# Substitutions in a minibinder against a MobA-like protein

The target was a MobA-like NTP transferase domain-containing protein from Pseudomonadota.

Target sequence: MTVTPSNLTVVILAAGLSQRLGFAKQLIVKNHQTLLAEKIQLARQLQPYQVLVVLPKLDNPISKALYNEVAPFAVTVVDNPTPQTGMAQSIQYAMTTLQQQSVSAAMRILFLTVDQVAVTLKDLTLLSQNVEDHQLIVSEYGDNNQPIWGIPVNLPWGFLQAFGHLLQGDKGFRALWQHQTVIVSPTDRTVYQLYPIPLPHLRQDIDTLEQFEQLKTAYHLLPPTQHFN

Starting binder: MEEKYKFVLSLLEAFEDAGVFSKEDREKLVKEAEKVLKKLSPKATIFIIGYDEKTGIVSGFSWEKGDTEPTKIQLGKLKQ

This is the structural model for those sequences.
Amino acid sequence: MTVTPSNLTVVILAAGLSQRLGFAKQLIVKNHQTLLAEKIQLARQLQPYQVLVVLPKLDNPISKALYNEVAPFAVTVVDNPTPQTGMAQSIQYAMTTLQQQSVSAAMRILFLTVDQVAVTLKDLTLLSQNVEDHQLIVSEYGDNNQPIWGIPVNLPWGFLQAFGHLLQGDKGFRALWQHQTVIVSPTDRTVYQLYPIPLPHLRQDIDTLEQFEQLKTAYHLLPPTQHFN
Amino acid sequence: MEEKYKFVLSLLEAFEDAGVFSKEDREKLVKEAEKVLKKLSPKATIFIIGYDEKTGIVSGFSWEKGDTEPTKIQLGKLKQ
Repeated sequence: MTVTPSNLTVVILAAGLSQRLGFAKQLIVKNHQTLLAEKIQLARQLQPYQVLVVLPKLDNPISKALYNEVAPFAVTVVDNPTPQTGMAQSIQYAMTTLQQQSVSAAMRILFLTVDQVAVTLKDLTLLSQNVEDHQLIVSEYGDNNQPIWGIPVNLPWGFLQAFGHLLQGDKGFRALWQHQTVIVSPTDRTVYQLYPIPLPHLRQDIDTLEQFEQLKTAYHLLPPTQHFN
Repeated sequence: MEEKYKFVLSLLEAFEDAGVFSKEDREKLVKEAEKVLKKLSPKATIFIIGYDEKTGIVSGFSWEKGDTEPTKIQLGKLKQ
């Protein structure tokens, strides 16, 4: 058995404004810690090359609280000064950071959000272990006839460089494959294979108060302890 | 138009080179794809070529300046 350096970067998308929820979803408490802190700790347990956390960079108390929450962790914070534009923009800010770092084209990027409270280390291990260079690892939820292929995803940096400009608004990563299972890169002719991992419990997220209430008992969630006016 | 053909043909060859298509299937797809590509707007850019293994459908996704969504174009179909 040979030990190789990690080629995994974890990107935690945490810039959502929680407008429909009424409080900062990143600061919802689960098991005596915030969802944001939990996701950072899960990411670090994968022993990645690095962890990036995308936060809303605004002049307001919520933004300041989120930066303070992340400060004790050894992660790279990616500023999103335009969080109202949706998840695609947060991904673009993370990609700009990765481009500035000149990371290897062989780097794997695992994207996750704070919204999916059901994510476990076992899930993330399934998404990150034994990955081949050409594979697009995606979470699969929904039924066999109409699967949803979405976040968390583990994608080669080269794929993101070729296709990442196609990300738009609230459509998430599904815009990149459009239900195709084999996709060819227009820039270098690499043939990528979509590889779904069945994770049906990850379909649930928290964007509304109704969703919070539906998940509250099952996951022992509490609203944020800090109140913002 | 000719640049668009060469680009699409090159990408279909990449599928064959990777073992996804047989040579015979790629040659058949080329003939089908040429018919479809002749009908495209000269301003359309094809930027994703994908294969749905379940249906056998090979698609291109095209985009024109000003579009908010790509247009899916069936380039051909392989036998299941």

All structures and binding effects, however plausible, were predicted rather than measured.

## Trial 1: S10->T + E13->K + A14->V

In the binder's first helix, S10 hydrogen-bonded to target R189, A14 rested against it and E13 grazed it. The substitutions were predicted to impair binding severely relative to the starting baseline. No reliable pose emerged; the branched threonine or valine may have crowded R189.

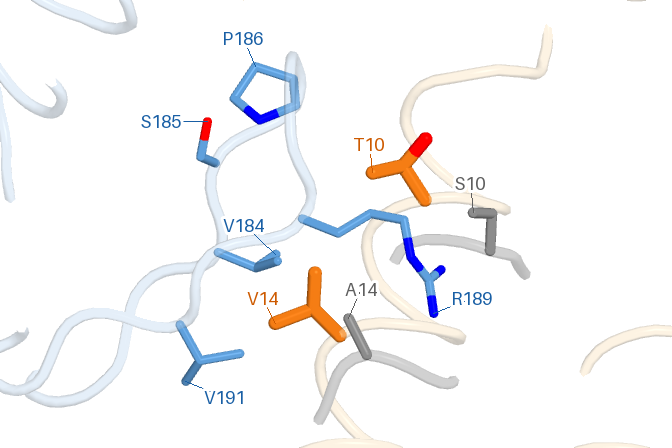
A14->V + S10->T on the earlier pose near target V184, P186 and R189, with old side chains gray, new ones orange and target residues blue. These views use one predicted model apiece and draw its polar contacts as dashes; the text goes by what most predictions agree on, which may be fewer bonds.

## Trial 2: F7->H + I49->T + E53->S

Binder F7 lay against target P186, strand residue I49 paired with target V184, and loop residue E53 contacted target T181, V182 and Q193. The variant was inferior by the score. T49 preserved the pairing, but H7 only brushed P186 and S53 retained only T181, suggesting a cost in nonpolar packing.

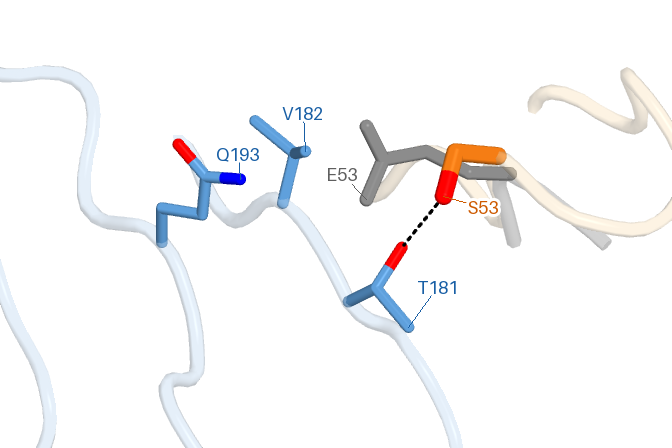
E53->S with target T181, V182 and Q193.

## Trial 3: A14->I + F15->H + P70->L

Binder A14 adjoined target R189, its helix neighbor F15 covered target V182, V184 and V191, and loop residue P70 had no stable contact. By the model, this variant was much less likely to bind. It could not be placed confidently, perhaps because isoleucine was too bulky or histidine too polar for the valines.

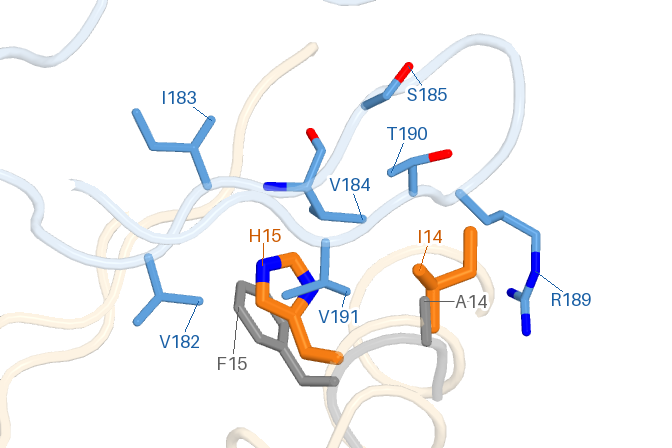
A14->I + F15->H on the earlier pose near target V182, V184, R189 and V191.

## Trial 4: F15->M + K54->Q + P70->S

Binder F15 sat on the target valines, while loop residues K54 and P70 had no steady partners. Predicted binding was essentially unchanged, and the baseline stayed. M15 reached the same valines, so a flexible hydrophobic chain could apparently replace the ring.

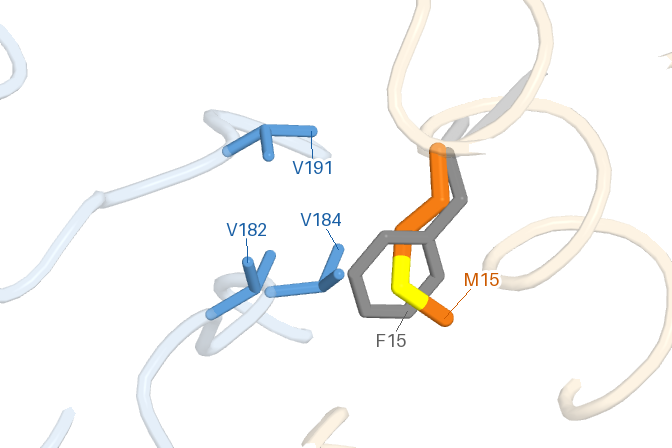
F15->M with target V182, V184 and V191.

## Trial 5: E13->Q + V20->I

Binder E13 skimmed target R189, and V20, in the loop after the helix, touched target V182. The pair was predicted to diminish binding sharply. With no dependable pose, the cause was unclear, although isoleucine may have fitted poorly.

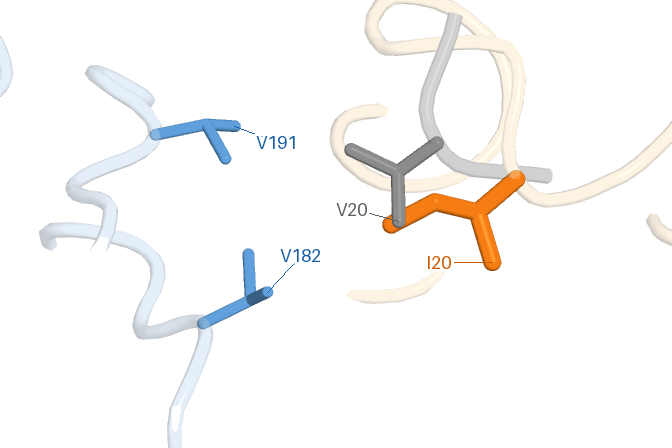
V20->I on the earlier pose near target V182 and V191.

## Trial 6: G60->A + W63->I + E64->K

G60, in the binder's second strand, and W63 and E64, in the following loop, lacked stable target contacts. The variant was far superior by the score and became the baseline. The new residues also lacked such contacts, although binder F15 gained packing against target I183. The contacts did not explain so large a gain.

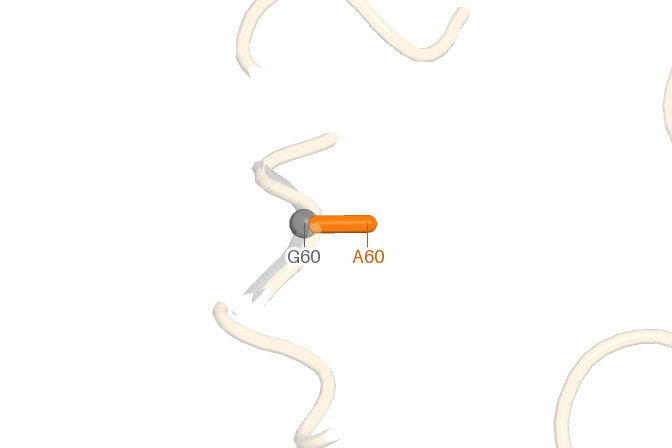
G60->A, with no target residue near enough to draw.

## Trial 7: F15->I + F61->S

Binder F15 covered the target valines and I183, while F61, in the second strand, leaned on target Q178 and Q180. The model rated binding much less likely and gave no trustworthy pose. The smaller side chains may have left these surfaces poorly covered.

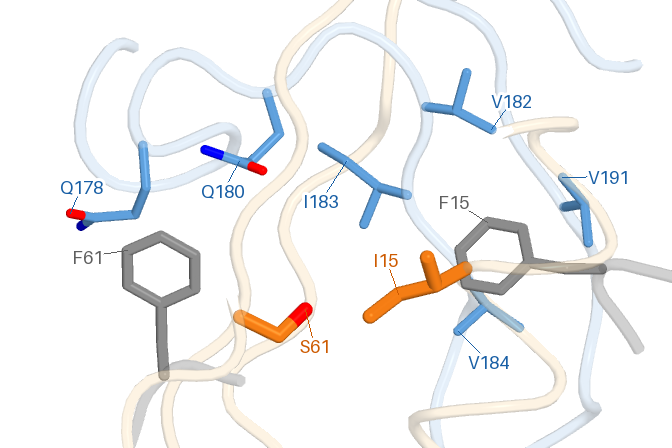
F15->I + F61->S on the earlier pose near target Q178, Q180, V182, V184 and V191.

## Trial 8: F7->K + F61->K

Binder F7 contacted target P186, and F61 faced target Q178 and Q180. The lysines were predicted to boost binding and entered the baseline. K7 kept its packing and hydrogen-bonded to the P186 backbone. K61 bonded to Q180 and to the backbone of target A175, L176 and Q178. Carbonyls exposed at a helix end suit lysine's positive amino group, a likely source of the gain, though neither substitution was tested alone.

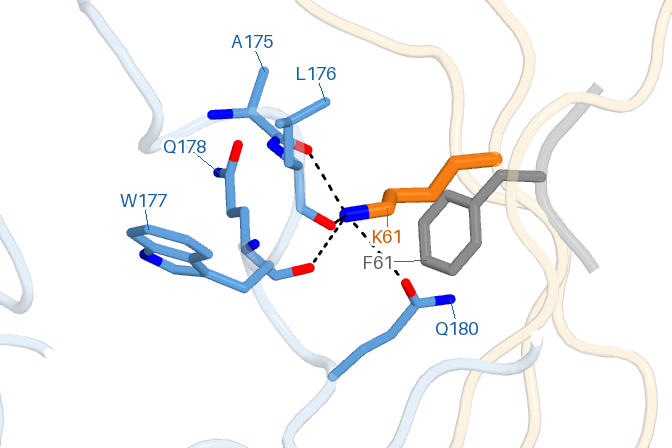
F61->K with target A175, L176, Q178 and Q180.

## Trial 9: S10->Y + L11->Y + G50->T

Binder S10 bonded to target R189, L11 nestled against target V184 and P186, and strand residue G50 lightly touched target Q180, V182 and I183. The score ranked this variant far inferior. No convincing pose was found, possibly because the larger residues overfilled the interface.

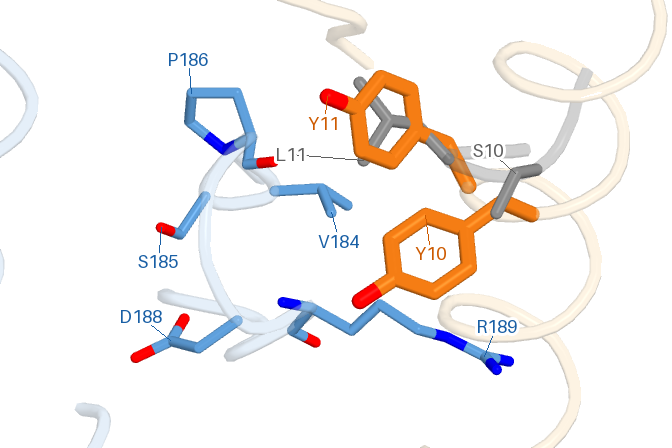
L11->Y + S10->Y with target V184, P186 and R189.

## Trial 10: A14->R + F47->L

Binder A14 lay beside target R189, and F47, in the first strand, met target L166. The substitutions were predicted to impair binding greatly. L47 still reached L166. R14 bonded to the R189 backbone but brought like charges together, and binder D17 lost its salt bridge to R189, making repulsion a plausible cause.

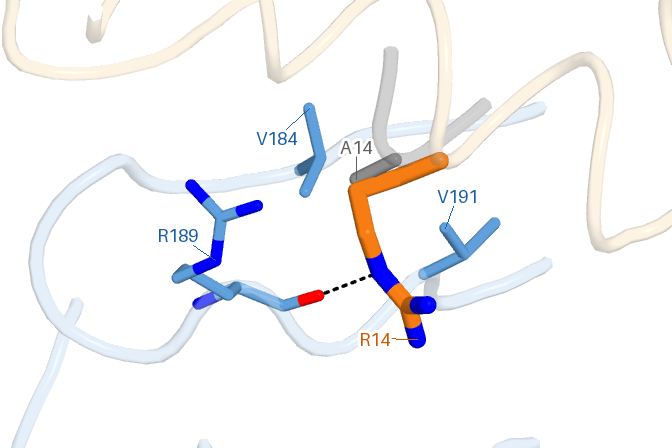
A14->R with target V184, R189 and V191.

## Trial 11: E13->K + K61->M

Binder E13 grazed target R189, while K61 bonded to the target's helix end and Q180. This design was far less likely to bind, by the model. K13 remained peripheral, and M61 merely rested on target Q178. Methionine lacks lysine's amino group, and the lost hydrogen bonds probably mattered.

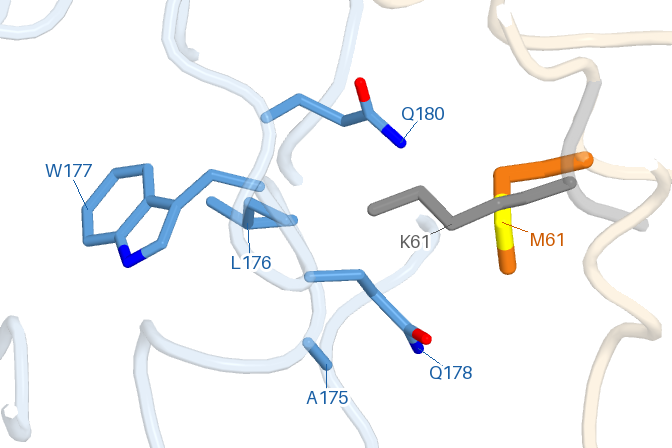
K61->M with target A175, L176, Q178 and Q180.

## Trial 12: E53->D + K61->N

Binder E53 engaged target T181, V182 and Q193, and K61 capped the target helix. Predicted binding was greatly diminished. D53 retained only T181, and N61 scarcely reached target Q178 and Q180. Binder S59 also lost its bonds to Q180. Polarity without reach seemed insufficient.

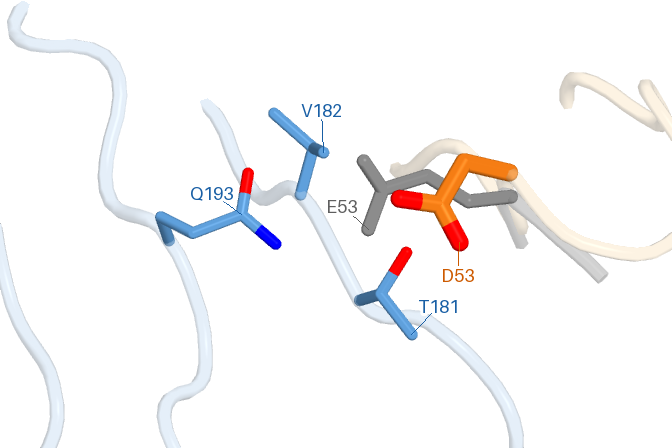
E53->D with target T181, V182 and Q193.

## Trial 13: E53->P + K72->V

Binder E53 bonded to target T181 and Q193 and touched V182; K72, in the binder's third strand, lay against target H179. The pair was predicted to improve binding and joined the baseline. P53 gave up those bonds but, unlike serine or aspartate, kept the V182 packing, and V72 stayed on H179. Binder I48, T68 and E69 gained hydrogen bonds to target Q180, K171 and Q178, respectively. Proline may have stiffened its loop favorably, though its effect was not isolated.

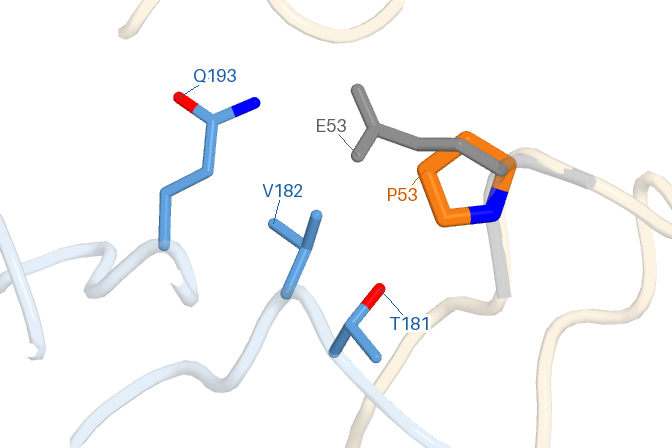
E53->P with target T181, V182 and Q193.

## Trial 14: K7->G + Y51->T + I63->H

In this baseline, binder K7 only brushed target P186, Y51 paired with target T181 and V182, and I63 now contacted target L166 and A175. The variant was inferior by the score. T51 maintained the backbone pairing, but G7 and H63 lost contact, and the binder loop around H63 lost its bonds to target Q168 and K171. Isoleucine may have anchored that loop.

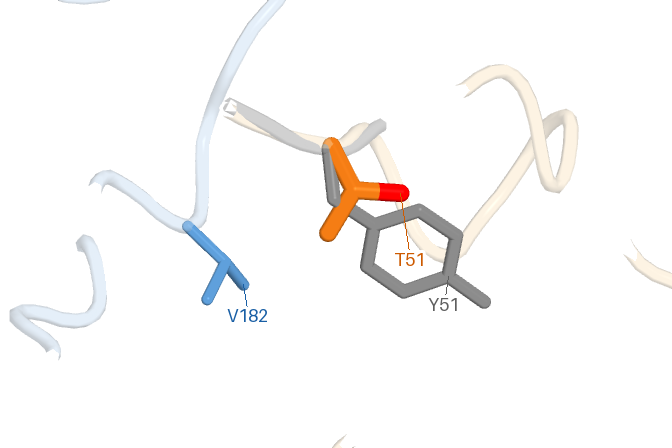
Y51->T with target V182.

## Trial 15: K4->N + K65->E

K4, in the binder's first helix, had no steady partner, and loop residue K65 skimmed target Q168. The substitutions were predicted to impair binding strongly. Neither new residue held a contact, and binder I48, S59 and K61 lost interactions with target Q180. The effect seemed indirect, perhaps arising from the more negative charge.

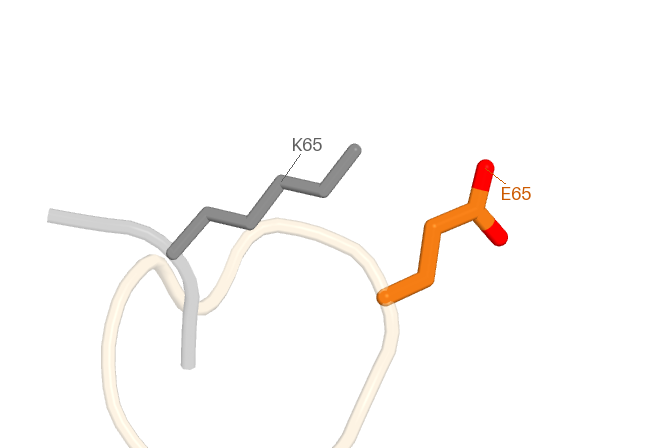
K65->E, with the old binder laid onto the new pose and no target residue near enough to draw.

## Trial 16: K4->N + V20->I + K65->E

Binder V20 rested on target V182, whereas K4 and K65 made little or no contact. The model judged binding much less likely. I20 left V182 and only grazed target V191 and Q193, while N4 and E65 had no stable partners. Because those two had already fared badly together, the share owed to I20 was uncertain.

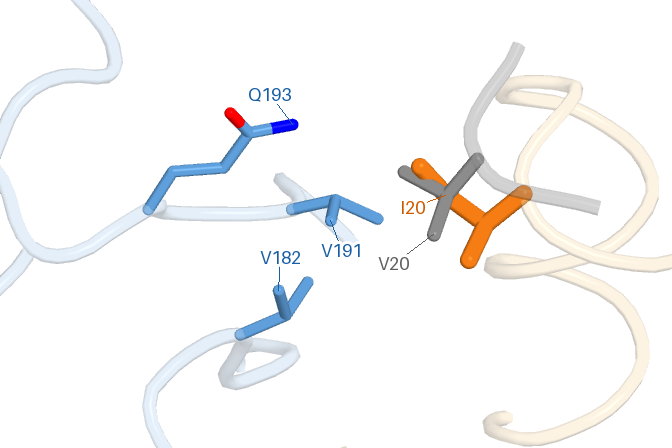
V20->I with target V182, V191 and Q193.

## The resulting design

The best design came from trial 13 and carried F7->K + E53->P + G60->A + F61->K + W63->I + E64->K + K72->V. It was far superior to the start by the score, with a confidently predicted interface.

Final binder: MEEKYKKVLSLLEAFEDAGVFSKEDREKLVKEAEKVLKKLSPKATIFIIGYDPKTGIVSAKSIKKGDTEPTVIQLGKLKQ

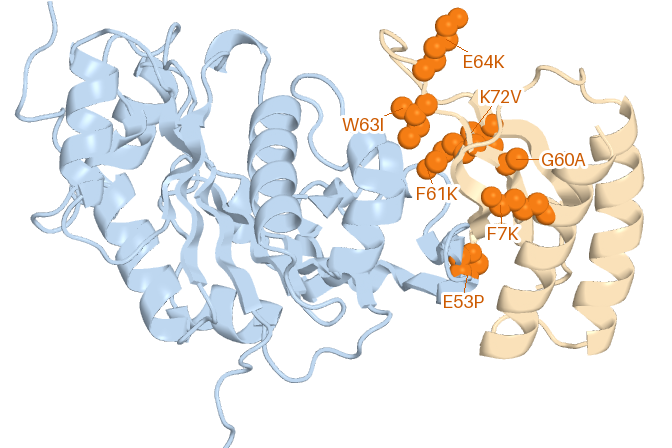
The final complex, with the target pale blue, the binder pale orange and changed side chains as orange spheres.

## What the target wants from a binder

The predictions favored a binder strand paired through I49 and Y51 with the backbone of target T181, V182 and V184. Nonpolar binder residues L11, F15, A18, V20 and P53 covered the target valines, with methionine tolerated at position 15. Target R189 was best served by small residues at binder positions 10 and 14 and by acidic D17. The target's helix end favored the long, positive donor at binder K61, with hydrophobic I48 and I63 against target L166.

The predictions disfavored bulk at binder positions 10, 11, 14, 20 and 50, arginine at 14, histidine or isoleucine at 15, loss of K61, and K4->N + K65->E. Because substitutions always came in groups, the preferences at individual positions remained inferences.